User: The target is an Lrp/AsnC family transcriptional regulator (leucine-responsive regulatory protein) from Anaerosporobacter.

Target sequence: MKQFEEIQLDEIDELILDLLKEDAKVPMNKIGEEVHMTGQAVSKRIISLQKRNIIKGYTIRVDENIYGEYTLSFIRIFMKSTKHAELRELLCKRQEVLEMHRISGEGCYIIKTKTYNQEALTSLLDEILKYGNYQISQSIDQIK

Starting minibinder: SAALKKRAIRILRQIGDPDLRFLFENHFGSPAAVEAMADDGEDDEEEDETIEFFIDYLQEVLEKKRNQ

Reply: Every structure and change in binding described here comes from a computational prediction, not from an experiment.

User: The first design changes binder phenylalanine 22 to leucine and leucine 23 to phenylalanine. In helix 2, Phe22 rests against target Ala24, Lys25 and Tyr58, and Leu23 against target Ile47 and Gln50. What happens?

Reply: The exchange is predicted to destabilize the complex greatly, and no reliable binding arrangement emerges. Both positions stay hydrophobic, so shape may matter, though either replacement could be responsible. The starting design remains the parent.

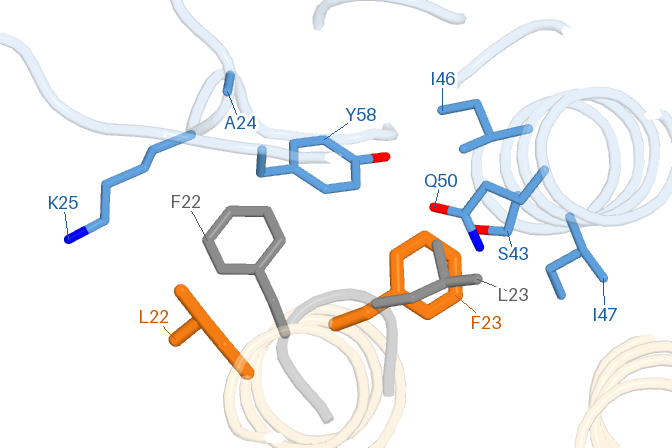
Phenylalanine 22 to leucine and leucine 23 to phenylalanine near target Ala24, Lys25, Ile47, Gln50 and Tyr58, with old side chains gray, new ones orange and target residues blue. In every panel, a dashed line is a polar contact in that particular model; some don't hold up in repeat predictions, and the text doesn't count them.

User: In binder helix 4, Thr50 hydrogen-bonds to target Gln40 and lies against Ser43 and Lys44. What about threonine 50 to glutamine?

Reply: That design is far inferior by the score, and its position on the target is uncertain. Glutamine can also form hydrogen bonds, but it is probably too long for the space that compact threonine fills.

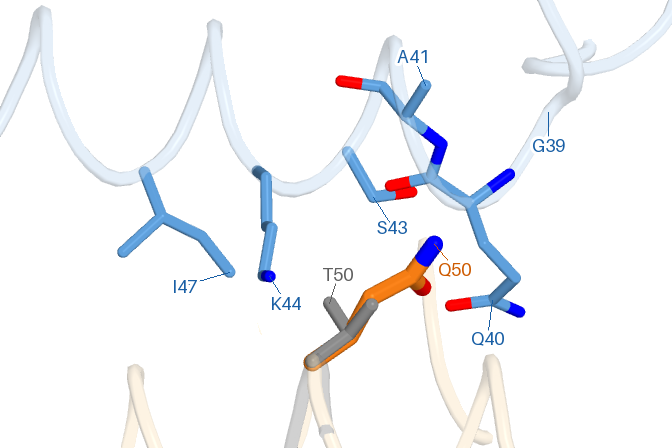
Threonine 50 to glutamine, overlaid on the parent's pose, near target Gln40, Ser43 and Lys44.

User: Suppose we change aspartate 19 to leucine and leucine 23 to valine. Binder Asp19 touches target Gly57 and Tyr58, hydrogen-bonds to the Tyr58 backbone, and uses its own backbone to bond to target Gln50. Binder Leu23 meets target Ile47 and Gln50.

Reply: A large destabilization is predicted, with no dependable placement. Leucine's side chain cannot accept a hydrogen bond, and valine has less reach than the leucine it replaces. Either loss might account for it.

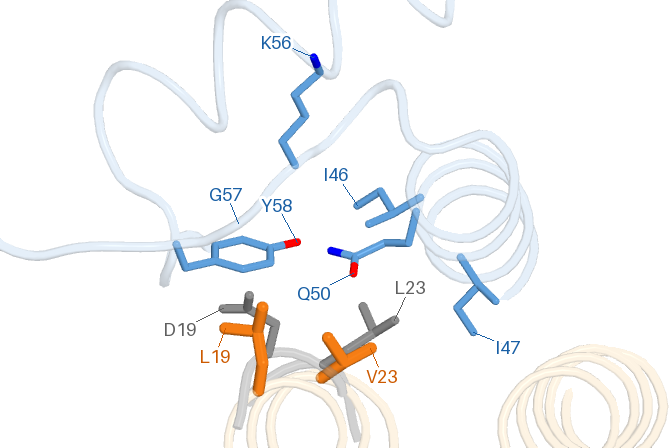
Aspartate 19 to leucine and leucine 23 to valine near target Ile47, Gln50, Gly57 and Tyr58.

User: How about leucine 20 to arginine with glutamate 47 to valine? Binder Leu20 only grazes target Gln50, while binder Glu47 leans on target Gln40.

Reply: By the score this is far inferior, and the binding mode is unresolved. Such modest contacts do not readily explain the size of the drop. Valine's poor fit in helices could contribute.

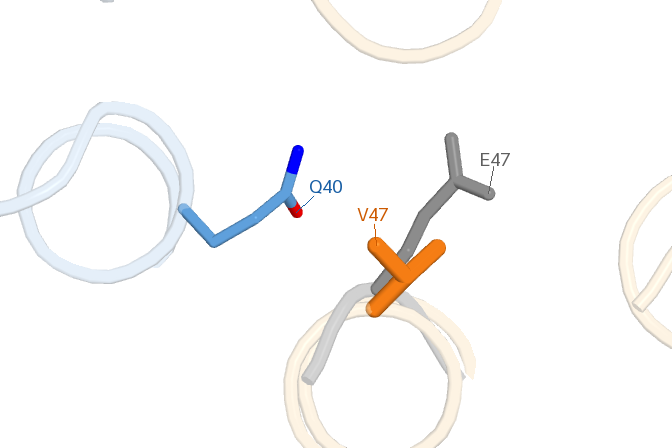
Glutamate 47 to valine beside target Gln40.

User: Consider phenylalanine 22 to methionine and phenylalanine 54 to tryptophan. Binder Phe22 covers target Ala24, Lys25 and Tyr58, and binder Phe54 touches target Ile47.

Reply: The pair is predicted to destabilize the complex, leaving no trustworthy pose. Position 22 may miss its flat ring, or tryptophan may crowd the space near target Ile47.

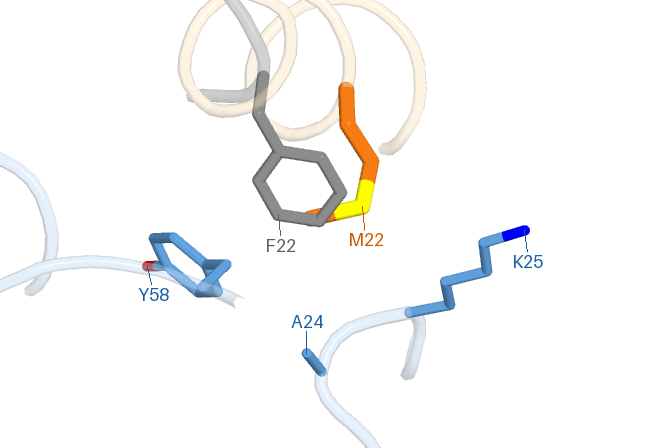
Phenylalanine 22 to methionine near target Ala24, Lys25 and Tyr58.

User: And glutamate 47 to aspartate with tyrosine 57 to phenylalanine? These binder residues contact target Gln40 and Lys51, respectively.

Reply: This design is inferior by the score, and how it would sit on the target is unclear. Both replacements are conservative, one shortening an acid and the other removing a hydroxyl. The lost reach or polarity may matter, but their effects cannot be separated.

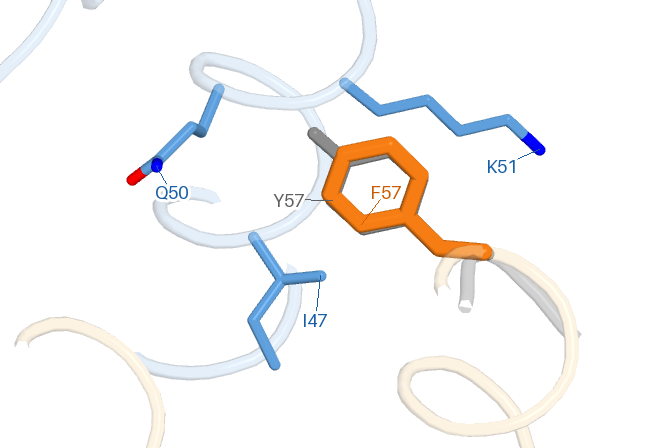
Tyrosine 57 to phenylalanine near target Ile47, Gln50 and Lys51.

User: What does phenylalanine 54 to methionine do on its own? The binder's ring there lies against target Ile47.

Reply: It is predicted to stabilize the complex, and this design becomes the parent. Met54 touches the same target residue, so no new partner explains the gain. A flexible hydrophobic chain may settle around branched isoleucine more comfortably than a rigid ring does.

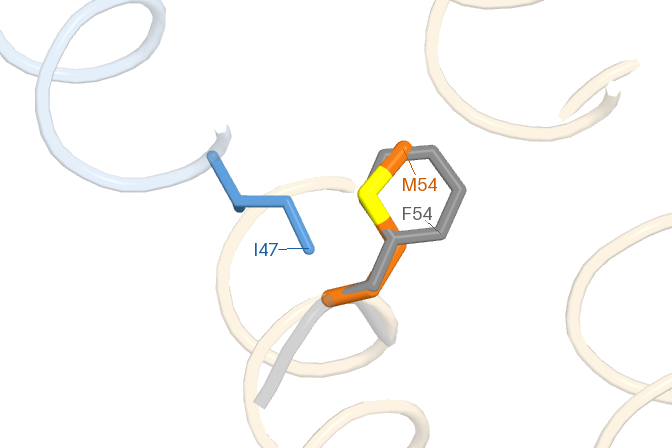
Phenylalanine 54 to methionine beside target Ile47.

User: With Met54 in place, take phenylalanine 22 to valine and glutamate 47 to asparagine. Binder Phe22 meets target Ala24, Lys25 and Tyr58, and binder Glu47 meets target Gln40.

Reply: The result is far inferior to the parent by the score, without a credible docked structure. Valine probably covers much less of the target than the ring, while asparagine gives up length and charge. Either could be costly.

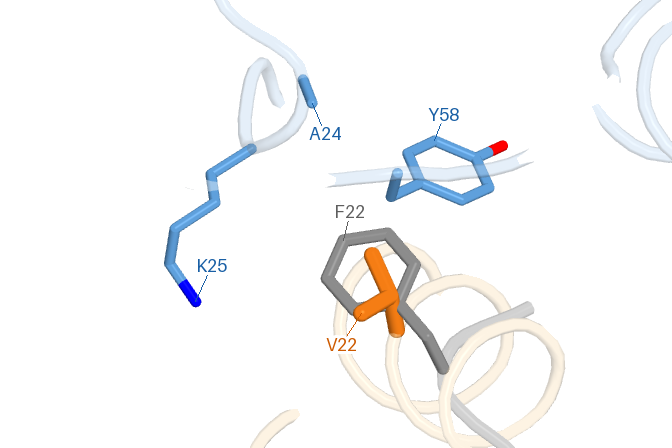
Phenylalanine 22 to valine near target Ala24, Lys25 and Tyr58.

User: Binder Ala38 sits in a loop and has no lasting contact with the target. What comes of alanine 38 to aspartate?

Reply: The design is essentially level with the parent by the score, and the replacement is not kept. Asp38 finds no steady partner either, so its charge presumably faces solvent.

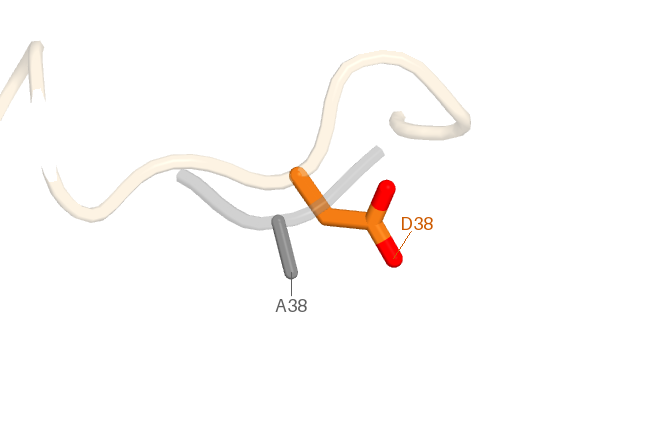
Alanine 38 to aspartate, with no target residue near enough to be drawn.

User: What about tyrosine 57 to histidine, where the binder's ring rests on target Lys51?

Reply: The prediction is that it destabilizes the complex. His57 still touches target Lys51, but the backbone hydrogen bond from binder Asp19 to target Gln50 disappears. The smaller ring may support the interface less well, letting it shift elsewhere.

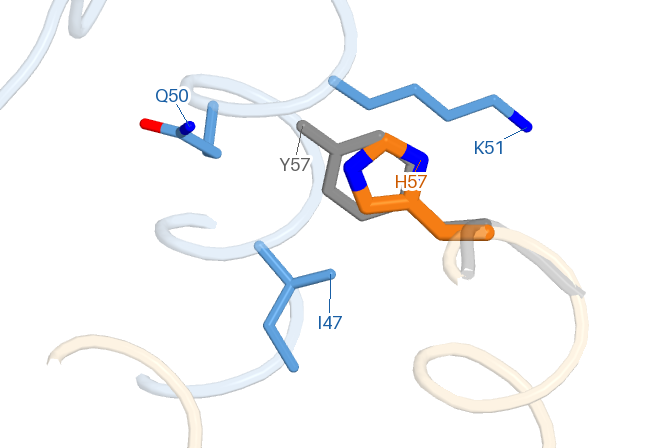
Tyrosine 57 to histidine near target Ile47, Gln50 and Lys51.

User: Binder Phe53 lies across target Lys44, Ile47 and Ser48. How does phenylalanine 53 to aspartate fare?

Reply: It is far inferior by the score, and no convincing pose remains. Although a lysine is nearby, aspartate removes a broad nonpolar surface and puts a charge beside target Ile47, which probably outweighs any attraction.

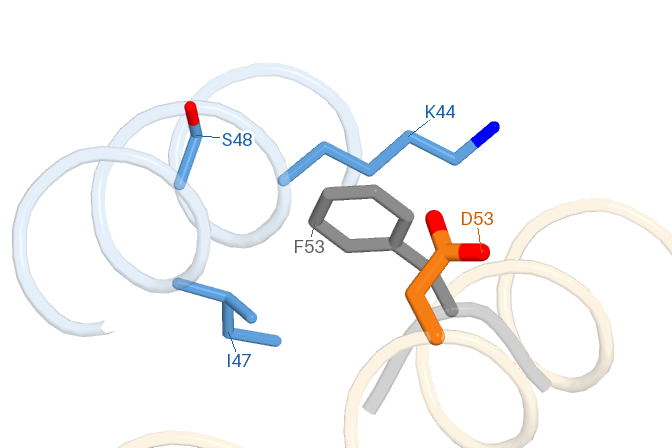
Phenylalanine 53 to aspartate near target Lys44, Ile47 and Ser48.

User: Now take asparagine 26 to glutamine and histidine 27 to leucine. Binder Asn26 hydrogen-bonds to the backbone of target Ala24. Binder His27 touches target Met28, Ser43 and Ile46, with a hydrogen bond to that serine.

Reply: This design is superior by the score and becomes the parent. Both hydrogen bonds go: Gln26 rests on target Lys25, and Leu27 on target Met28, Ser43 and Ile47. Elsewhere, binder Glu49 gains a salt bridge to target Lys44, and binder Tyr57 reaches target Ile47 while binder Phe28 loses touch with it. Better hydrophobic packing and the new charge pair may outweigh the lost bonds, but neither replacement can take the credit alone.

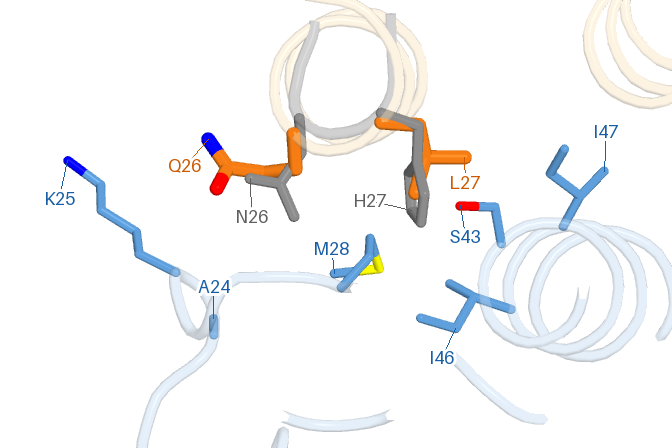
Asparagine 26 to glutamine and histidine 27 to leucine near target Ala24, Lys25, Met28, Ser43, Ile46 and Ile47.

User: On that parent, what about aspartate 19 to leucine and threonine 50 to leucine? Binder Asp19 hydrogen-bonds to target Gln50 and Tyr58 and touches Gly57. Binder Thr50 bonds to target Gln40 and touches Ser43 and Lys44.

Reply: Together they are predicted to destabilize the complex severely, and the binder has no well-defined placement. Leucine cannot supply the side-chain hydrogen bonding of either residue, so these sites may need polarity more than extra hydrophobic surface.

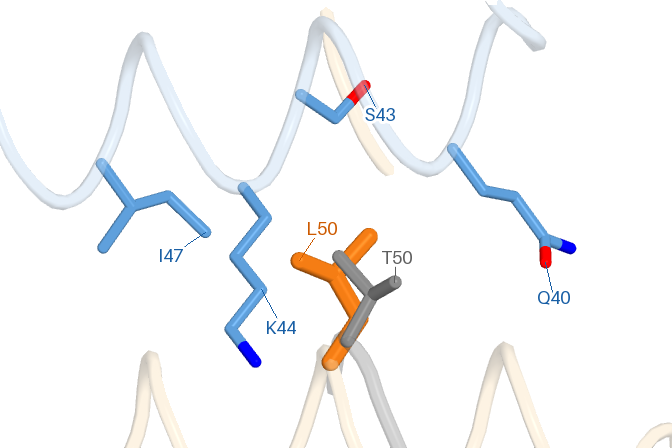
Threonine 50 to leucine near target Gln40, Ser43, Lys44 and Ile47.

User: Another design has leucine 23 to tryptophan and glutamate 46 to threonine. Binder Leu23 contacts target Ile47 and Gln50, while binder Glu46 hydrogen-bonds to target Thr38 and also touches Gln40.

Reply: The score puts it far below the parent, an inferior design with an uncertain pose. Tryptophan may overfill leucine's space, and threonine may be too short to reach target Thr38.

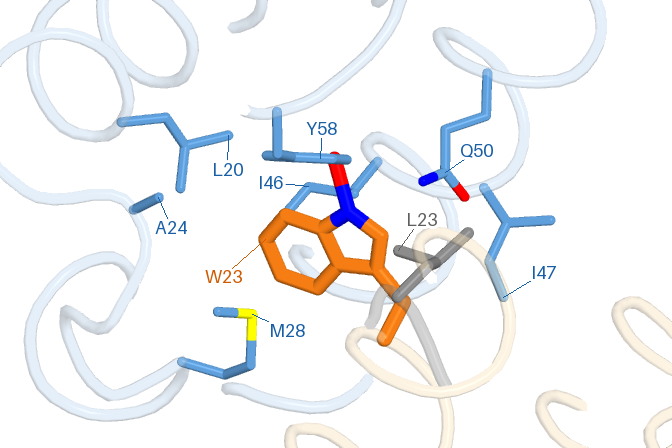
Leucine 23 to tryptophan near target Met28, Ile46, Ile47, Gln50 and Tyr58.

User: Binder Leu27 sits against target Met28, Ser43 and Ile47. What happens with leucine 27 to tyrosine?

Reply: It is predicted to destabilize the complex greatly. Tyr27 keeps target Met28 and Ser43 but trades Ile47 for Ile46. Binder Gln26 gains a hydrogen bond to the backbone of target Lys25, and binder Phe28 touches target Ile47 again. Those additions do not explain the drop; the large, polar-tipped ring probably fits this spot poorly.

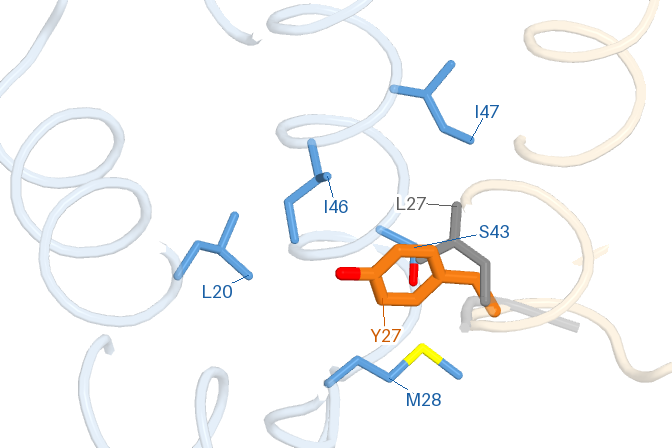
Leucine 27 to tyrosine near target Met28, Ser43, Ile46 and Ile47.

User: And leucine 27 to histidine with glutamate 47 to leucine? Binder Leu27 has those same three partners, and binder Glu47 touches target Gln40.

Reply: That is far inferior by the score, with no reliable pose. Restoring histidine may undo leucine's packing, but the starting design docks confidently with His27, so losing Glu47 plausibly contributes. Every design replacing that glutamate fares worse, though always alongside another change.

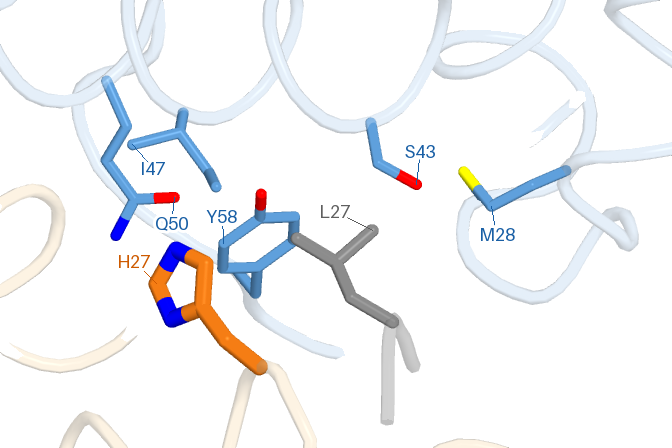
Leucine 27 to histidine, overlaid on the parent's pose, near target Met28, Ser43 and Ile47.

User: In the parent, binder Phe53 touches target Ile47 and Ser48. What about phenylalanine 53 to tyrosine?

Reply: Predicted stability is about unchanged, so the parent stays. Tyr53 keeps both contacts and also touches target Lys44. Given the aspartate result, the ring seems to be what matters, and the hydroxyl is merely tolerated.

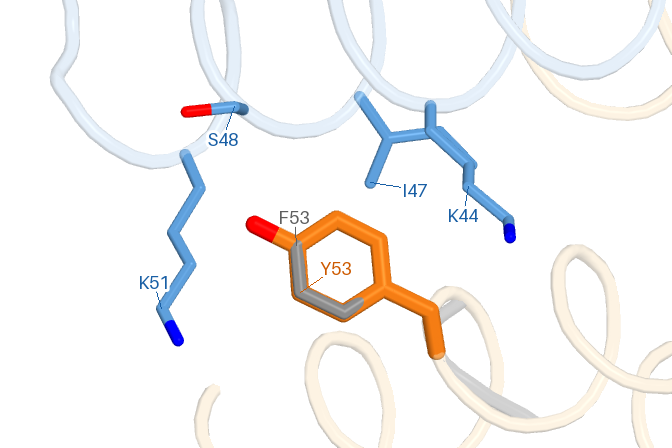
Phenylalanine 53 to tyrosine near target Lys44, Ile47 and Ser48.

User: Which design is best overall, and what does this target want?

Reply: The best carries phenylalanine 54 to methionine, asparagine 26 to glutamine and histidine 27 to leucine. It is far superior to the start by the score, and its interface is predicted with confidence.

Final sequence: SAALKKRAIRILRQIGDPDLRFLFEQLFGSPAAVEAMADDGEDDEEEDETIEFMIDYLQEVLEKKRNQ

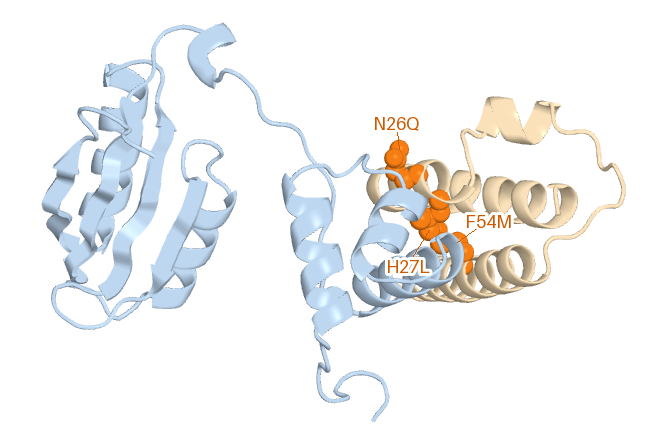
The final complex, with the target pale blue, the binder pale orange and the side chains that differ from the start as orange spheres.

The predictions favor a closely fitted hydrophobic cluster around target Ile47, supplied by binder helices 2 and 4. That means medium-sized aliphatic chains at Leu23 and Leu27, flexible Met54, an aromatic ring at position 53, and Tyr57 reaching across to target Lys51. Beside the cluster, binder Phe22 covers target Ala24, Lys25 and Tyr58, with binder Gln26 also resting on that lysine.

Around this center, they favor keeping the binder's polar contacts: Asp19 with the target's Tyr58 backbone, compact Thr50 and longer Glu47 with target Gln40, and Glu46 with target Thr38. Binder Glu49 and Glu60 form salt bridges with target Lys44 and Lys51, though neither is varied here. The case for binder positions 19, 22, 23, 26, 46 and 47 rests on paired replacements and is less certain.

The clearest things to avoid in the binder, by these predictions, are an acid at position 53, a bulky ring at 27, a longer side chain at 50 and histidine at 57. An extra contact alone does not promise a better design; size and shape appear to count for more.